Target sequence: MNKQQAGEAGNNKETAKRPLIIGHRGAAGEAPENTLASFQLAADQGCDMVELDIHLSADNKLVVCHDATLDRTTTQTGLIRSMNYEAISKADAGSKFAAAFSGERAPLLEEVYALLPKPIEINVEAKDSYNGALDEALDAFLQEPGRMERTIVSSFDHKLLARLKARMPELRIGLLYGAALIAPAAYAGLMGCEVFSLHPHYSSIDAEDTAEAAKANIAVYPYTVNEEQDFLALLDKQVDGIITDFPGRLKQLLDRS

Starting binder sequence: MITQDGDIFVVRFTSDRELSRKEVIEAAKRLLEDEGFDMDDRVRGIYAKGLRYIVIVRAKRRR

A model of the two together, with the target as the first chain:
Amino acid sequence: MNKQQAGEAGNNKETAKRPLIIGHRGAAGEAPENTLASFQLAADQGCDMVELDIHLSADNKLVVCHDATLDRTTTQTGLIRSMNYEAISKADAGSKFAAAFSGERAPLLEEVYALLPKPIEINVEAKDSYNGALDEALDAFLQEPGRMERTIVSSFDHKLLARLKARMPELRIGLLYGAALIAPAAYAGLMGCEVFSLHPHYSSIDAEDTAEAAKANIAVYPYTVNEEQDFLALLDKQVDGIITDFPGRLKQLLDRS
Amino acid sequence: MITQDGDIFVVRFTSDRELSRKEVIEAAKRLLEDEGFDMDDRVRGIYAKGLRYIVIVRAKRRR
């Protein structure tokens, strides 16, 4: 490194890298989670990436929704895997958050990719393979030009990720976890495939873990971080991105620094 | 401005006044027709901030 541009020896804290701003289910603290409105708000607030969740409908569409059911976030009830997307698309996914968002829907994954401009990357969380049907649908989806290179797939099911990586060797995968692992970068080495990122609960990662991940060229994206004191603590740990319900809040903090 | 991904179109425009939902949809329809596309009756999403509008819709090449 050219030390003239960096200034002084030992000045690492003043030159700490700026983490990516990753909008959790979009800007879920200010708009209904996992909706086009939430994703657009995160983009308007200056996010680098959005995070979202997918499930498979009865007719094998990739539906953007956190829960396997419509019950918590929409005006309808039902298991997504048991409903055709036509029926799912009639559910209001915005009015439970606020009347101003009435008319929002659980989107199709392709609608999010069409909405967000290409510099914004997309972290897709997969929860269930649905006996391989989701894997097949996601493979077909990512074959469209321009989609693979802007996508990271994350999951708590690390075996699911290994299968997806075997099917799609170019796919970037991210390991979600909550445990305070003894050596998370070494664990990633056991996957038998290249791991792009670690997505720990923010209370489960320390500065040694992030340093070891950096040596292994593995990014660290803690979730879900919403408070200024926690943003600051993670900056001190030199994380590579922060998954937050409040991308605008994080942006304002980073711009002051 | 209109961008396209397959049969999904994102129509972005500004207005000189606040528009109703019906007016936003009609504006998007006209913009797509000017480019030779017939808009699907069902709009997939509408986003409004001030006088800026974004409409997400499916459309097919007009025959």

The target is a glycerophosphodiester phosphodiesterase from Bacillales, and the binder is a 63-residue miniprotein. The site spans target helices and loops. It offers hydrophobic side chains (L36, A37, L41, A114, L115), acids (D44, E104, E110, E111), arginines (R105, R147) and polar groups such as Q40 and Y85.

The binder meets this surface with its β-strands. Its I8, V10, I54 and I56 supply packing, Y47 both packs and hydrogen-bonds, and D5, R44, R52 and R58 form salt bridges. All structures here are predicted, and every verdict on binding is computed from them rather than measured. Each design is built on and compared with the current lead, initially the starting binder.

The first design combines V10F and Y47M. Binder V10 rests on target A114 and L115, while Y47 lies against Q40 and hydrogen-bonds to D44. The modelled interface deteriorates sharply, and the binder has no reliable placement. Phenylalanine may be too bulky, and methionine lacks the tyrosine hydroxyl, but the two effects cannot be separated.

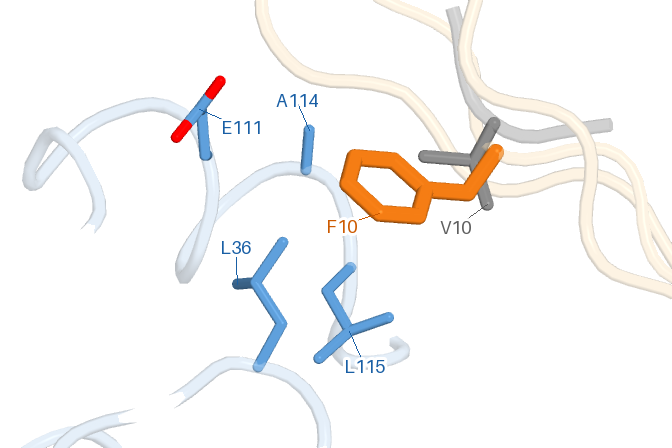
V10F near target L36, E111, A114 and L115, with the old side chain gray, the new one orange and target residues blue. These views use one predicted model apiece and draw its polar contacts as dashes; some don't hold up in repeat predictions, and the text doesn't count them.

G45S adds a side chain in strand 4, where the glycine makes no consistent target contact. The change is computed to be highly favorable, and this design becomes the current lead. S45 packs against target L36 and hydrogen-bonds to E104, while binder Y47 gains packing with L41 and D44. Serine probably fills unused space while offering the acid a partner.

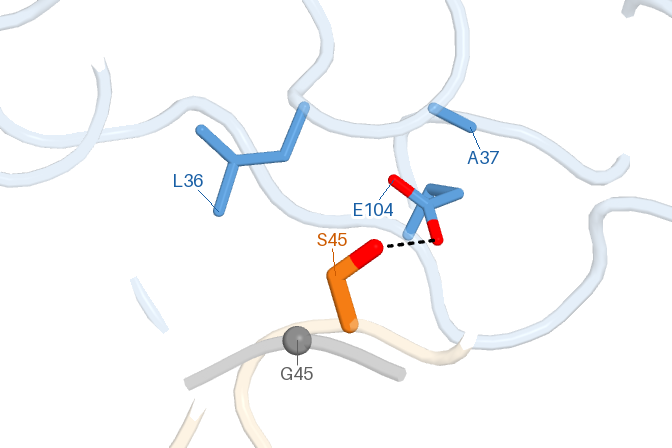
G45S with target L36, A37 and E104.

R42D reverses the charge of a binder loop residue that only grazes target K90. It is predicted to be beneficial and is kept. D42 forms a salt bridge with target R105, and the backbone of binder V43 gains a hydrogen bond to the same arginine. An acid likely suits this basic neighborhood better than another positive charge.

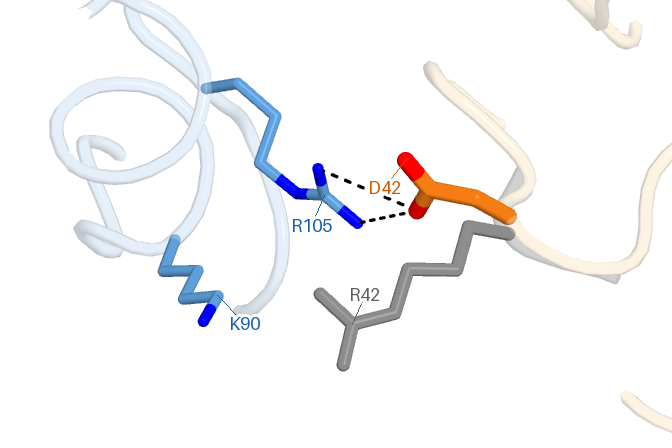
R42D with target K90 and R105.

In strand 5, I56Y replaces an isoleucine that sits against target L36 and L115. The change is computed to be strongly unfavorable and is dropped. No dependable bound arrangement emerges, perhaps because the space beside the two leucines cannot hold a large ring with a polar tip.

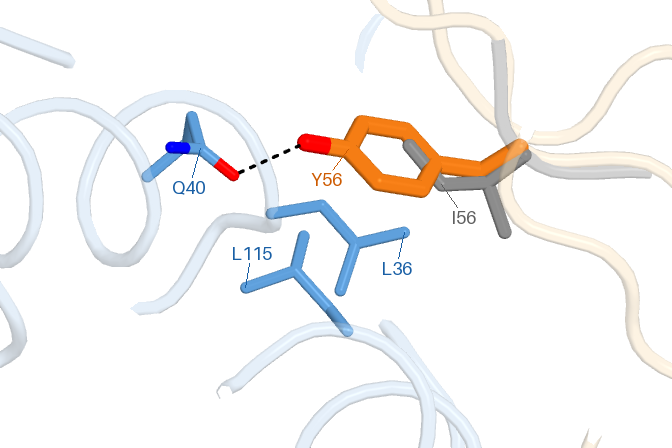
I56Y with target L36, Q40 and L115.

R44E reverses a charge in strand 4. The arginine hydrogen-bonds to target Y85 and makes both packing and a salt bridge with E111, though it lies near the like charge of R105. The modelled interface deteriorates severely, leaving the binder's position uncertain, and R44 stays. Repulsion from E111 and the loss of arginine's contacts plausibly outweigh any attraction to R105.

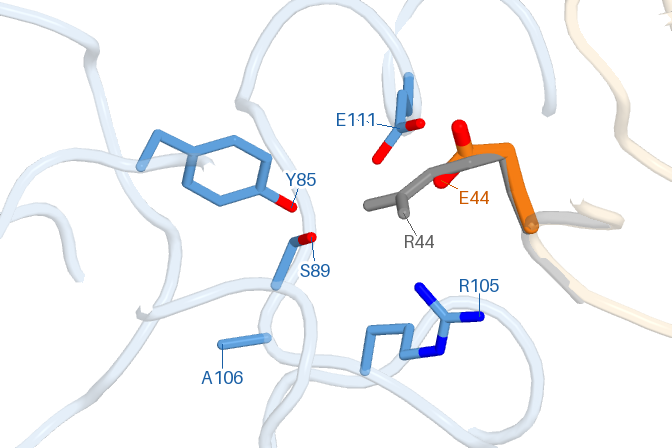
R44E, overlaid on the current lead's pose, with target Y85, S89, R105, A106 and E111.

Y47L puts an aliphatic residue in place of the tyrosine, which now lies against target Q40, L41 and D44 and hydrogen-bonds to D44. This is predicted to be highly deleterious and is set aside. L47 packs with target L36, A37, Q40 and L115 but has no bond to D44. Binder V10 shifts from L115 to A114, the G6 backbone gains a hydrogen bond to target E144, and both loop links to R105 disappear. Such scattered differences suggest that the binder slips without its tyrosine.

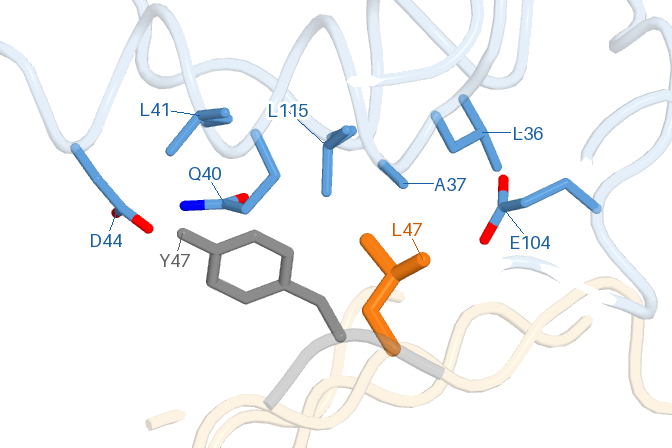
Y47L with target L36, A37, Q40, L41, D44, E104 and L115.

D5W alters strand 1, where the aspartate touches target A114 and pairs with R147. The modelled interface deteriorates greatly, so D5 remains. Tryptophan packs against both target residues but cannot form the salt bridge. The lost charge, the added bulk or both may be responsible.

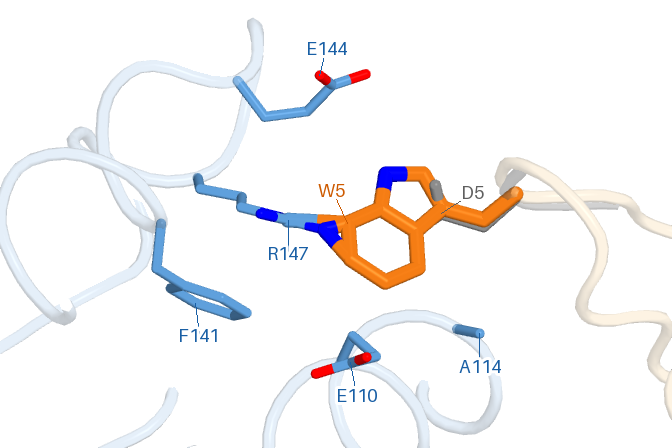
D5W with target E110, A114, F141, E144 and R147.

I54R introduces a charge in strand 5, where isoleucine leans on target Q40. It is computed to be very unfavorable and is not retained. The binder cannot be placed with confidence, possibly because a long, charged side chain fits poorly in a compact packing position.

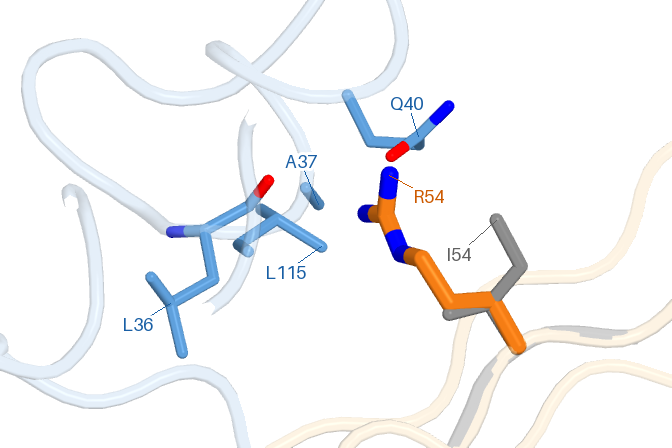
I54R, overlaid on the current lead's pose, with target L36, A37, Q40 and L115.

Y47S keeps a hydroxyl but removes the ring that contacts target Q40, L41 and D44. The change is predicted to be strongly deleterious, with no well-defined complex, and the tyrosine stays. Serine is probably too short to reach D44 or replace the packing. Taken with leucine, it suggests that this position needs both reach and a polar tip.

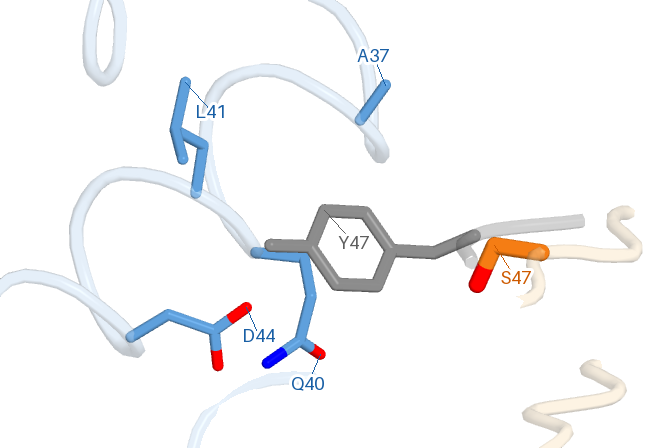
Y47S with target A37, Q40, L41 and D44.

I46V trims a strand 4 residue that only brushes target E104. The modelled interface improves, and the change joins the current lead. Valine's contact with E104 is just as marginal, although binder R44 gains a hydrogen bond to target S89. The residue's own contacts do not explain the result, so the effect may be indirect.

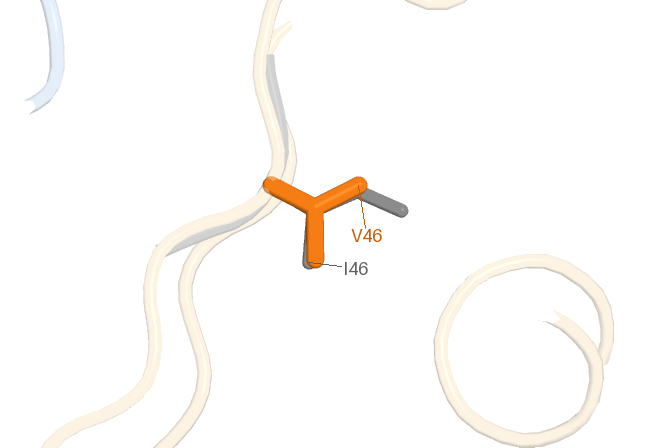
I46V, with no target residue close enough to draw.

Further along strand 4, K49P replaces a lysine in glancing contact with target D44. This is computed to be unfavorable and is discarded. P49 has no stable target contact. Binder R44 loses its hydrogen bonds to Y85 and S89, V43 loses its bond to R105, and D5 approaches the like charge of target E144. Binder V10 does gain packing with A114, and R12 a hydrogen bond to Q40. Proline lacks a backbone NH and may distort the strand, which would account for effects so far away.

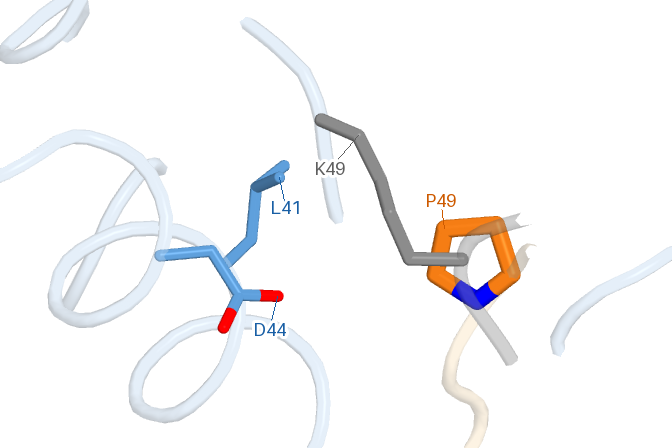
K49P with target L41 and D44.

I54V and I56V together shorten two strand 5 side chains, the first resting on target Q40 and the second on L36 and L115. The pair is predicted to be beneficial, and both are carried forward. V54 still meets Q40, while V56 keeps only L36. Binder R12 gains a hydrogen bond to Q40, and R58 loses a salt bridge with target E111. Smaller residues may let the sheet settle more comfortably, consistent with the arginine and tyrosine results here, but neither valine can be credited alone.

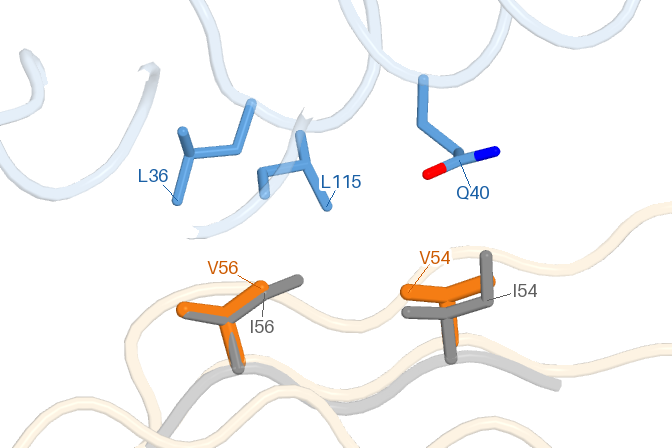
I54V and I56V with target L36, Q40 and L115.

V10I comes paired with K60I. In the current lead, V10 contacts target L115, while K60 has no regular partner on the target. The combination is predicted to be neutral and is not adopted. I10 reaches A114 as well as L115, and I60 remains unengaged. Position 10 seems to tolerate an extra carbon, though added contact need not bring an advantage.

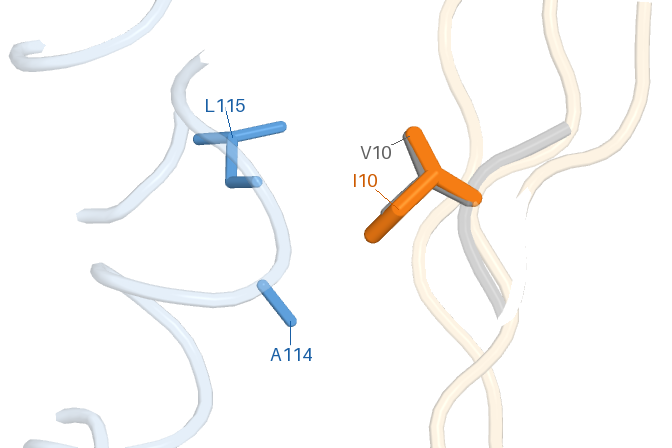
V10I with target A114 and L115.

R52W replaces the strand 5 arginine that forms a salt bridge with target D44. The modelled interface holds about level, and the current lead stands. W52 hydrogen-bonds to D44, while binder R12 loses its bond to Q40. The indole NH may be an adequate substitute for the charged partner.

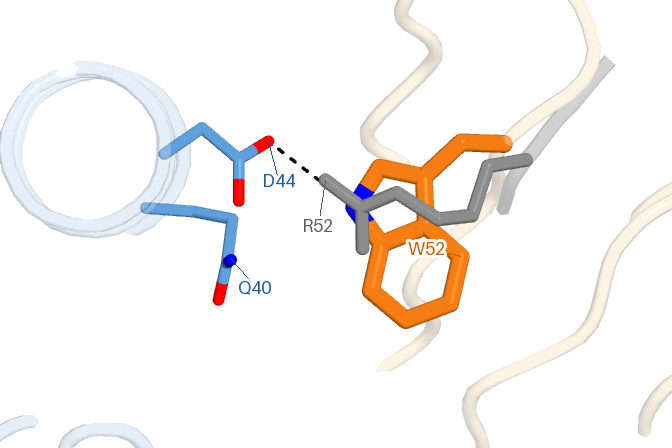
R52W with target Q40 and D44.

K49H exchanges a lysine that by now packs against target D44. Its computed effect is essentially neutral, so K49 stays. Histidine only skims D44, which suggests that this packing matters little and that proline's difficulty lies in the backbone.

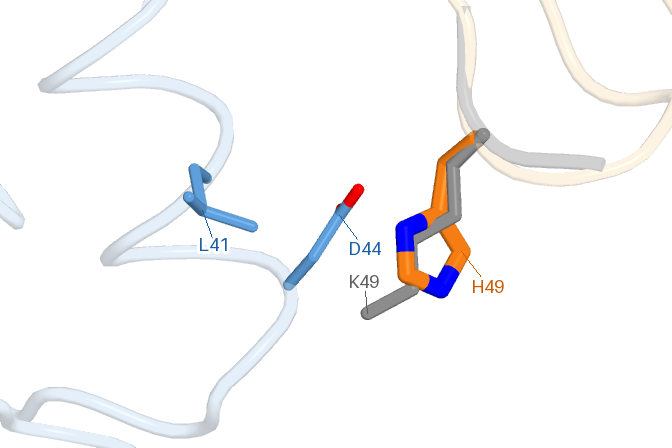
K49H with target L41 and D44.

The best design of the series carries R42D, G45S, I46V, I54V and I56V. Its interface is predicted with confidence and is computed to be far more favorable than that of the starting binder.

Final binder sequence: MITQDGDIFVVRFTSDRELSRKEVIEAAKRLLEDEGFDMDDDVRSVYAKGLRYVVVVRAKRRR

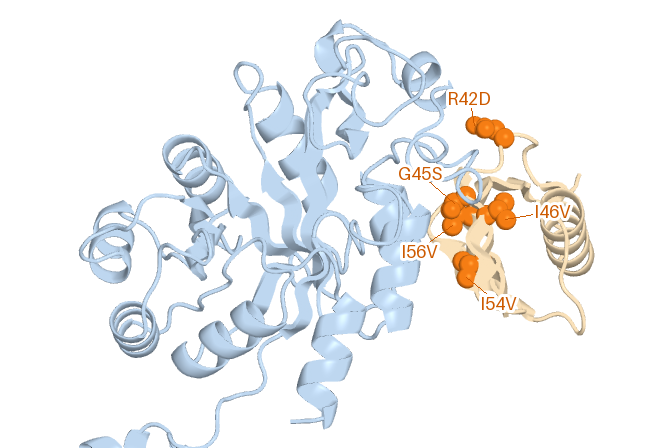
The whole final complex, with the target pale blue, the binder pale orange and side chains that differ from the start as orange spheres.

Against this target, the predictions favor a sheet with compact hydrophobic side chains and well-matched polar groups. Strand 4 carries much of the interface: arginine at binder position 44 for target Y85 and E111, serine at 45 for L36 and E104, and tyrosine at 47 to lie along A37, Q40 and L41 and hydrogen-bond to D44. Aspartate at binder position 42 complements target R105, and aspartate is preferred to tryptophan at 5, although its salt bridge is absent from the final model.

Valine is favored at binder position 46 and, as a pair, at 54 and 56, facing target Q40 and L36. Position 10 appears to accept valine or isoleucine against L115, and position 52 either arginine or tryptophan as a donor to D44. The predictions argue against large side chains at 54 and 56, an acid at 44, leucine or serine at 47, and proline at 49.